The starting design is a 68-residue minibinder, two helices joined by a loop, lying against a largely helical face of its target, the lysozyme inhibitor LprI N-terminal domain-containing protein from the Solemya pervernicosa gill symbiont. All structures and binding effects here are computed predictions, not measurements.

Target sequence: MVSDYDARLAQEINEVSKEVDVFYGGLIETKESDRMYSKYKDKYIQIEVDIRSLLVQNKKRPLNSESSNVIEKTLNKWLKYKKAHSDTNAYKTGLAKIHRTRFTRHFSAMTAAEEAKKLTQKTN

Starting binder sequence: PSEEEIEEAYRFMLRAIIKNLFIPYDDDPDDPDDPDAEAAVEEDEKADKAFLAFIAFMLKWLKNFVNS

In the binder's first helix, Tyr10 nestles among target Val2, Ala116, Lys117 and Thr120, while Arg11 and Arg15 pair with target Glu66. The loop covers target Leu95 and Ile98, and the second helix runs past target Arg105 toward Leu119.

## Candidate 1

How does P24A affect binding to the target? Predicted binding is enhanced, and this becomes the current lead.

Neither proline nor alanine at this first-helix position touches the target steadily, so direct contacts do not explain the gain. Alanine may suit the helix better, and nearby binder Phe22 now reaches target Val70.

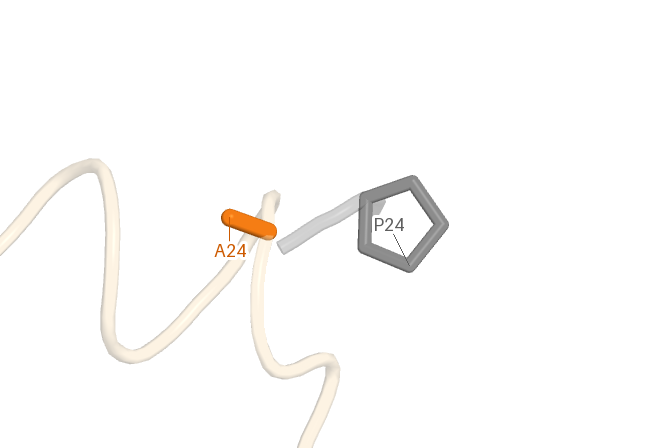
P24A, with the old binder laid onto the new pose, shows the old side chain in gray and the new in orange; target residues, blue elsewhere, are too distant to draw. In every panel, a dashed line is a polar contact in that particular model; some don't hold up in repeat predictions, and the text doesn't count them.

## Candidate 2

Does E7R/Y10T/R11K make the association less stable? Yes, the modelled association is less stable.

Binder Arg7 trades target Met1 and Val2 for Leu63. Small Thr10 gives up tyrosine's broad packing and its hydrogen bond to the target's Ala113 backbone, and Lys11 loses the salt bridge to target Glu66. Any of these first-helix changes could contribute.

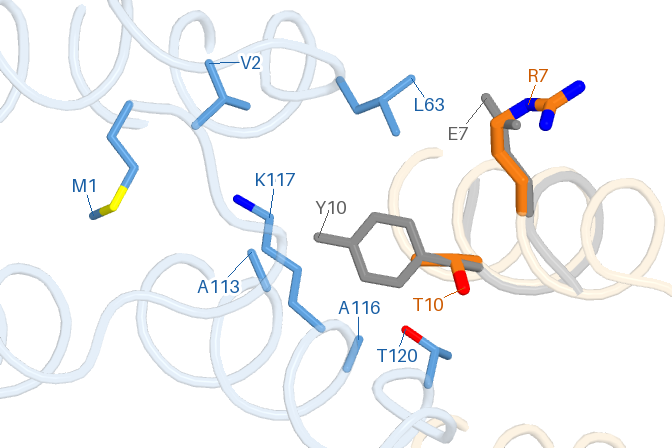
Y10T and E7R are shown with target Met1, Val2, Leu63, Ala116 and Thr120.

## Candidate 3

Would F22E outcompete the current lead for the target? No, it is predicted to lose.

Binder Phe22 lies against target Val70, Lys73 and His106. Glutamate forms a salt bridge with that lysine but leaves the valine and histidine, suggesting that charge pairing cannot replace the ring's coverage.

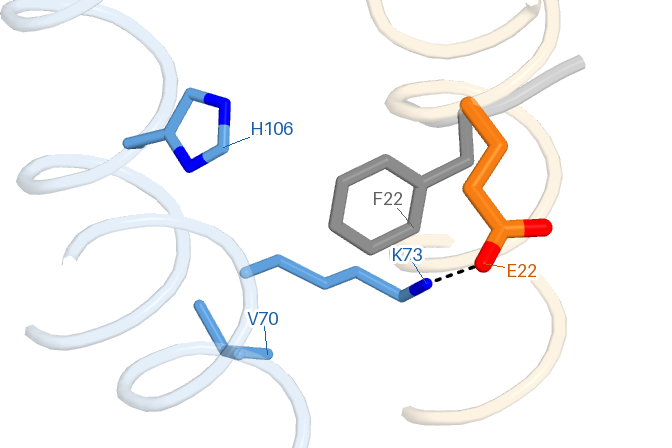
F22E is shown with target Val70, Lys73 and His106.

## Candidate 4

What happens when the binder carries E7W/D44H/F51Q? Predicted binding deteriorates sharply.

Binder Trp7 loses the hydrogen bond to the target's Met1 backbone. In the second helix, His44 drops the polar links to target Thr101 and Arg105, while Gln51 replaces an aromatic ring and hydrogen-bonds to that arginine. Their individual effects cannot be separated.

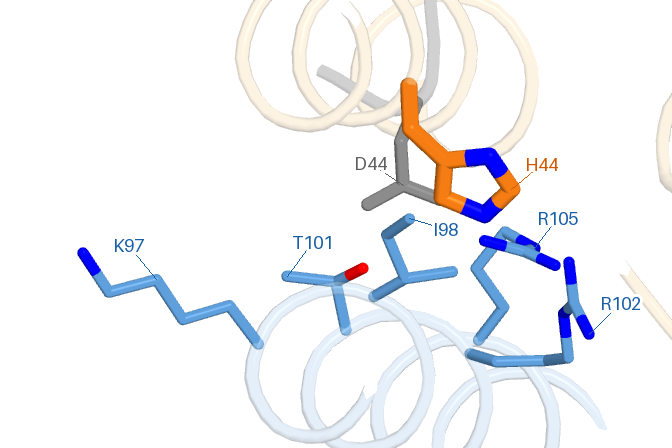
D44H is shown with target Ile98, Thr101 and Arg105.

## Candidate 5

Is it true that E7N/D31I/L52Y would leave binding unaffected? No, binding is expected to drop.

In the binder's loop, nonpolar Ile31 touches target Leu95 and Ile98 but cannot keep aspartate's hydrogen bond to target His99 or salt bridge to Arg102. Binder Asn7 also loses the backbone bond to target Met1. New contacts from binder Tyr52 to target Arg105 and Ser108 apparently do not compensate.

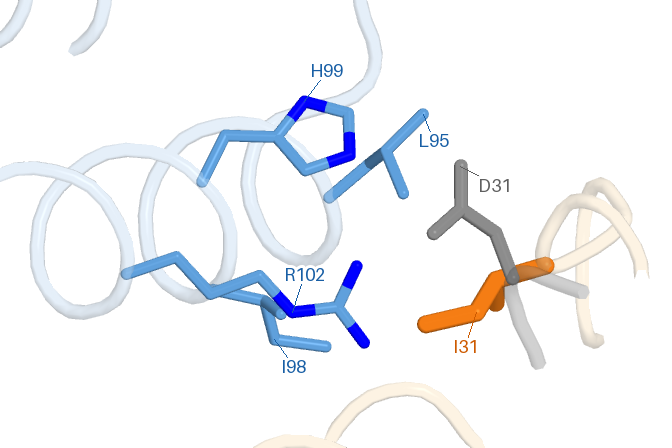
D31I is shown with target Leu95, Ile98, His99 and Arg102.

## Candidate 6

What is the binding consequence of D28S/A37E/D44G? Computed binding is enhanced, and these replacements join P24A in the current lead.

Binder Ser28 gives up a loop salt bridge to target Lys80. Binder Glu37, where alanine had no steady contact, meets target Thr93 and pairs with Lys97, though it approaches the target's like-charged Glu32. Binder Gly44 sheds aspartate's bonds to target Thr101 and Arg105. This candidate alone cannot show which replacement helps.

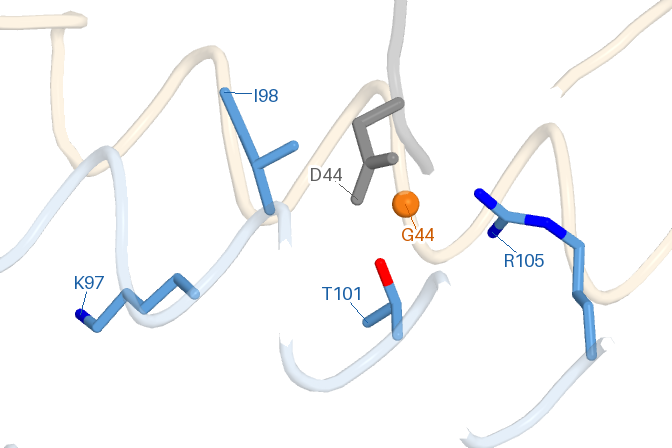
D44G is shown with target Lys97, Ile98, Thr101 and Arg105.

## Candidate 7

Does G44D make the association less stable? Yes, predicted stability falls.

Binder Asp44 regains its hydrogen bond to target Thr101 and salt bridge to Arg105, but binder Asp26 loses its pairing with target Arg102. This reversal isolates glycine as preferable in the current lead, perhaps because it lets neighbouring contacts settle. An added salt bridge need not be a net gain.

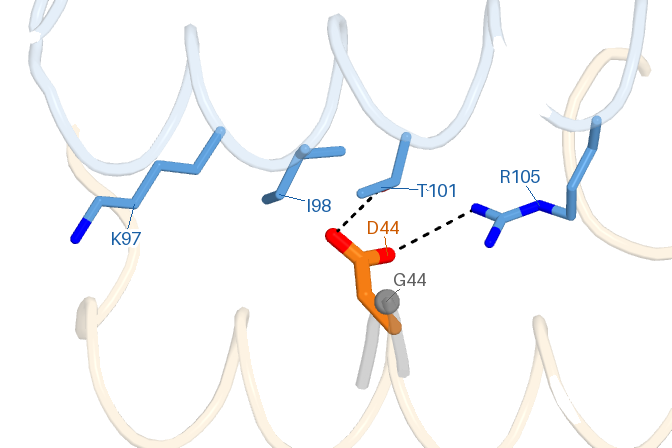
G44D is shown with target Lys97, Ile98, Thr101 and Arg105.

## Candidate 8

Would Y10I/Y25W/A40W outcompete the current lead? No, it is predicted to lose by a wide margin.

Binder Ile10 touches target Leu63 and Ala116 but loses Val2, Lys117, Thr120 and the Ala113 backbone bond. The tryptophans add bulk without new partners: binder Trp25 stays on target Arg105, and binder Trp40 keeps target Ile98 but leaves Gly94. Losing Tyr10 is a plausible, unisolated cause.

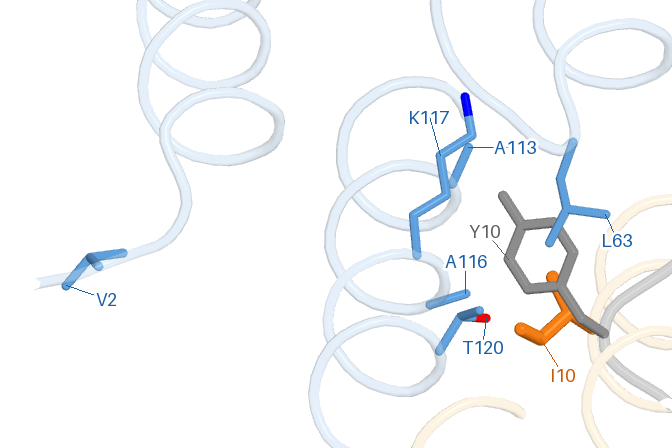
Y10I is shown with target Val2, Leu63, Ala113, Ala116, Lys117 and Thr120.

## Candidate 9

What happens to binding with F22E/G44D/L62F? It deteriorates in the model.

On the binder's second helix, Phe62 extends leucine's contact with target Leu119 to Ala116 and Thr120. Binder Glu22 pairs with target Lys73 but leaves His106, and binder Asp44 again pairs with target Arg105. Both acidic replacements are unfavorable alone and could mask any benefit from the larger ring.

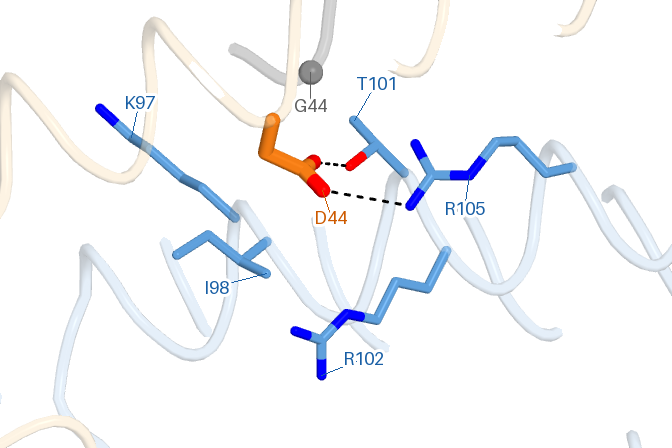
G44D is shown with target Ile98, Thr101, Arg102 and Arg105.

## Candidate 10

Is it true that R11H/L21M/G44D would leave binding unaffected? No, predicted binding drops steeply.

Binder His11 holds target Glu66 by a hydrogen bond instead of a salt bridge. Binder Met21 adds target Val70, but neighbouring binder Phe22 loses target His106. Binder Asp44 restores its polar links; since it costs less alone, the other replacements probably add to the damage.

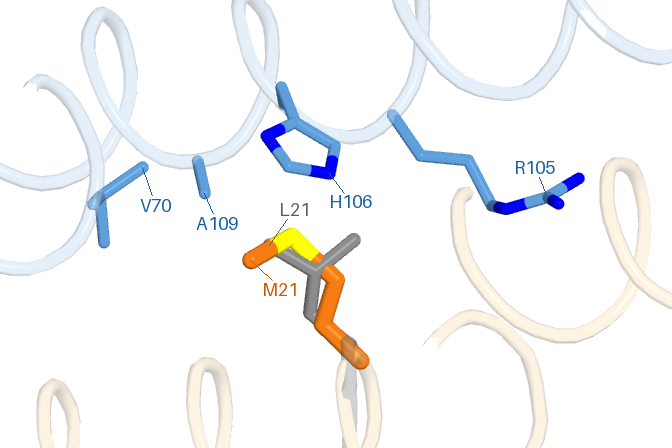
L21M is shown with target Val70, Arg105, His106 and Ala109.

## Candidate 11

What does L14M mean for binding? Predicted binding is essentially unaltered, and the current lead keeps leucine.

Binder Met14 retains target Glu66 and Ala113 while losing Ser67, and binder Arg11 gains a hydrogen bond to target Ser65. A similarly sized hydrophobic side chain seems to do the same job.

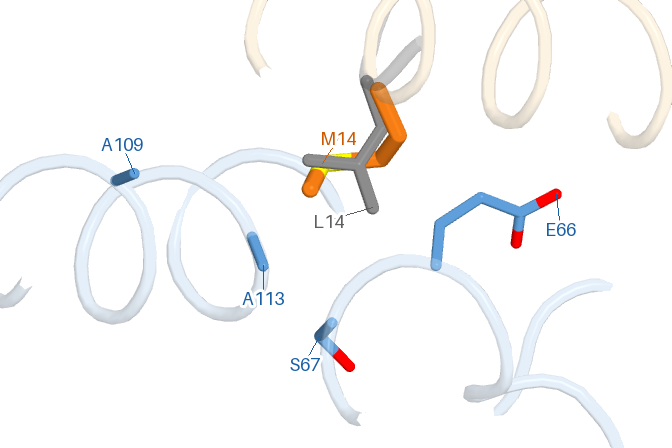
L14M is shown with target Glu66, Ser67, Ala109 and Ala113.

## Candidate 12

Does P35S destabilize the association? Yes, the computed association is less stable.

Binder Pro35 rests on target Gly94, Leu95 and Ile98, whereas serine makes no lasting contact. Binder Asp26 also loses target Arg102. Proline's rigid, nonpolar ring may both cover this patch and shape the loop.

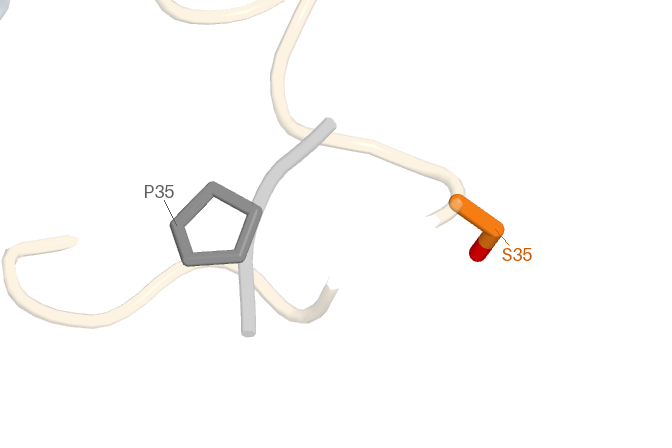
P35S is shown with the old binder laid onto the new pose and no target residue near enough to draw.

## Candidate 13

Would Y10W outcompete the current lead? No, it is expected to lose.

Binder Trp10 keeps tyrosine's packing partners but lacks the hydrogen bond to the target's Ala113 backbone, and binder Leu14 slips off target Ser67. Aromatic bulk alone seems insufficient; tyrosine's well-placed hydroxyl probably matters.

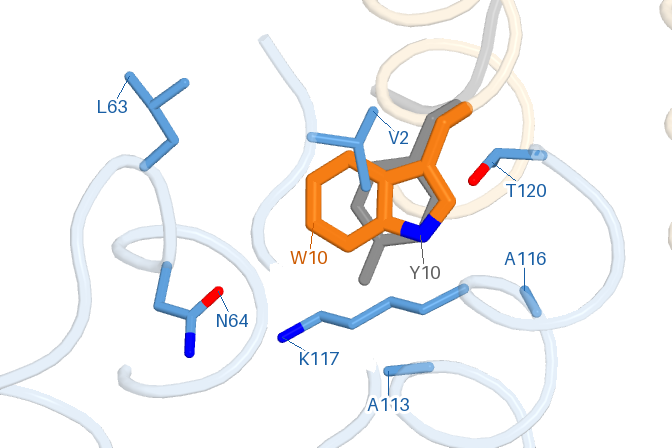
Y10W is shown with target Val2, Ala113, Ala116, Lys117 and Thr120.

## Candidate 14

What happens when the binder carries R11K/D31E/F51L? Modelled binding deteriorates.

Binder Glu31 preserves aspartate's contacts. However, binder Lys11 only grazes target Glu66, losing the salt bridge, and binder Leu51 keeps target Arg105 but not Ala109. These shorter side chains are the likelier culprits, though neither is tested alone.

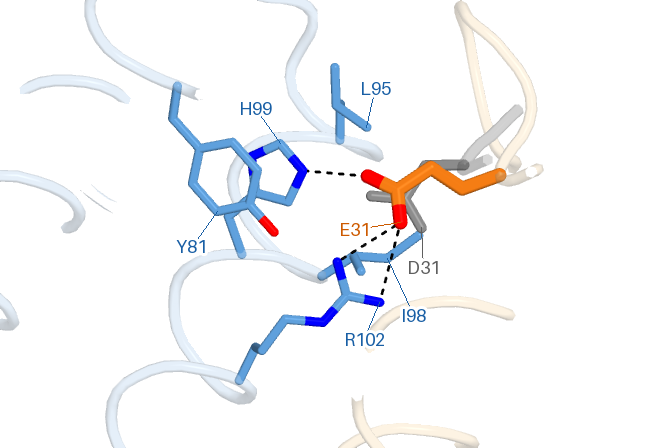
D31E is shown with target Leu95, His99 and Arg102.

## Candidate 15

Is it true that L21I would leave binding unaffected? No, binding is predicted to drop.

Binder Ile21 keeps target His106 but exchanges Arg105 for Ala109, and binder Ala47 also loses that arginine. The side chains are equal in size, so branching nearer the backbone probably fits this helical site less well.

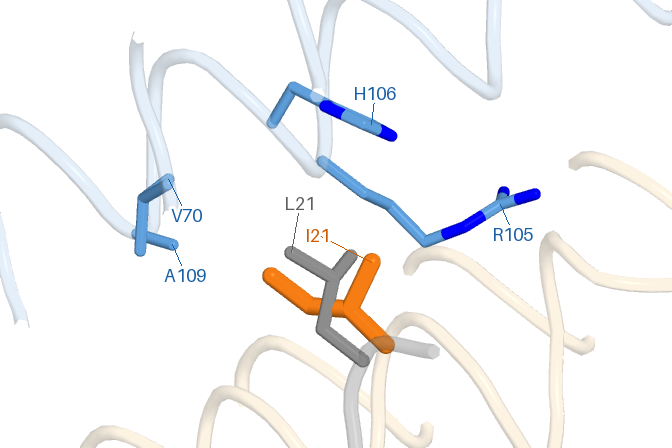
L21I is shown with target Val70, Arg105, His106 and Ala109.

## Candidate 16

How does P35M affect binding? Predicted binding is reduced.

Binder Met35 keeps target Ile98 but loses Gly94 and Leu95, and other loop contacts rearrange. Together with the serine result, this suggests that proline's shape matters beyond its nonpolar character.

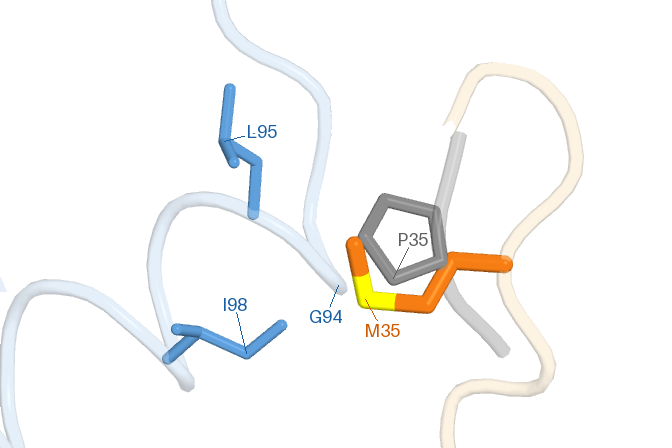
P35M is shown with target Gly94, Leu95 and Ile98.

## What this target wants

The best design by prediction is candidate 6, carrying P24A/D28S/A37E/D44G relative to the start.

Final binder sequence: PSEEEIEEAYRFMLRAIIKNLFIAYDDSPDDPDDPDEEAAVEEGEKADKAFLAFIAFMLKWLKNFVNS

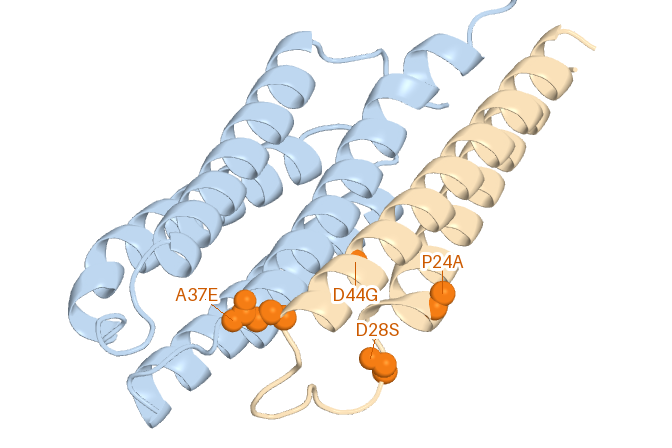
The final complex shows the target in pale blue and the binder in pale orange, with P24A/D28S/A37E/D44G as orange spheres.

On the binder's first helix, the predictions favor Tyr10 for packing plus a backbone hydrogen bond, and Leu21 and aromatic Phe22 around target His106. Binder position 14 accepts leucine or methionine, and alanine is preferred to proline at 24. They also favor rigid Pro35 in the binder's loop and, in the final setting, glycine over aspartate at 44.

Support is less direct for binder Arg11 against target Glu66, an acidic binder residue 31 against target His99 and Arg102, and binder Phe51 over target Arg105, because these change only in combinations, as do binder Ser28 and Glu37.

The predictions argue against trading fitted nonpolar contacts for a lone charge pair, and against assuming that similar side chains, such as tryptophan for tyrosine or isoleucine for leucine, are interchangeable.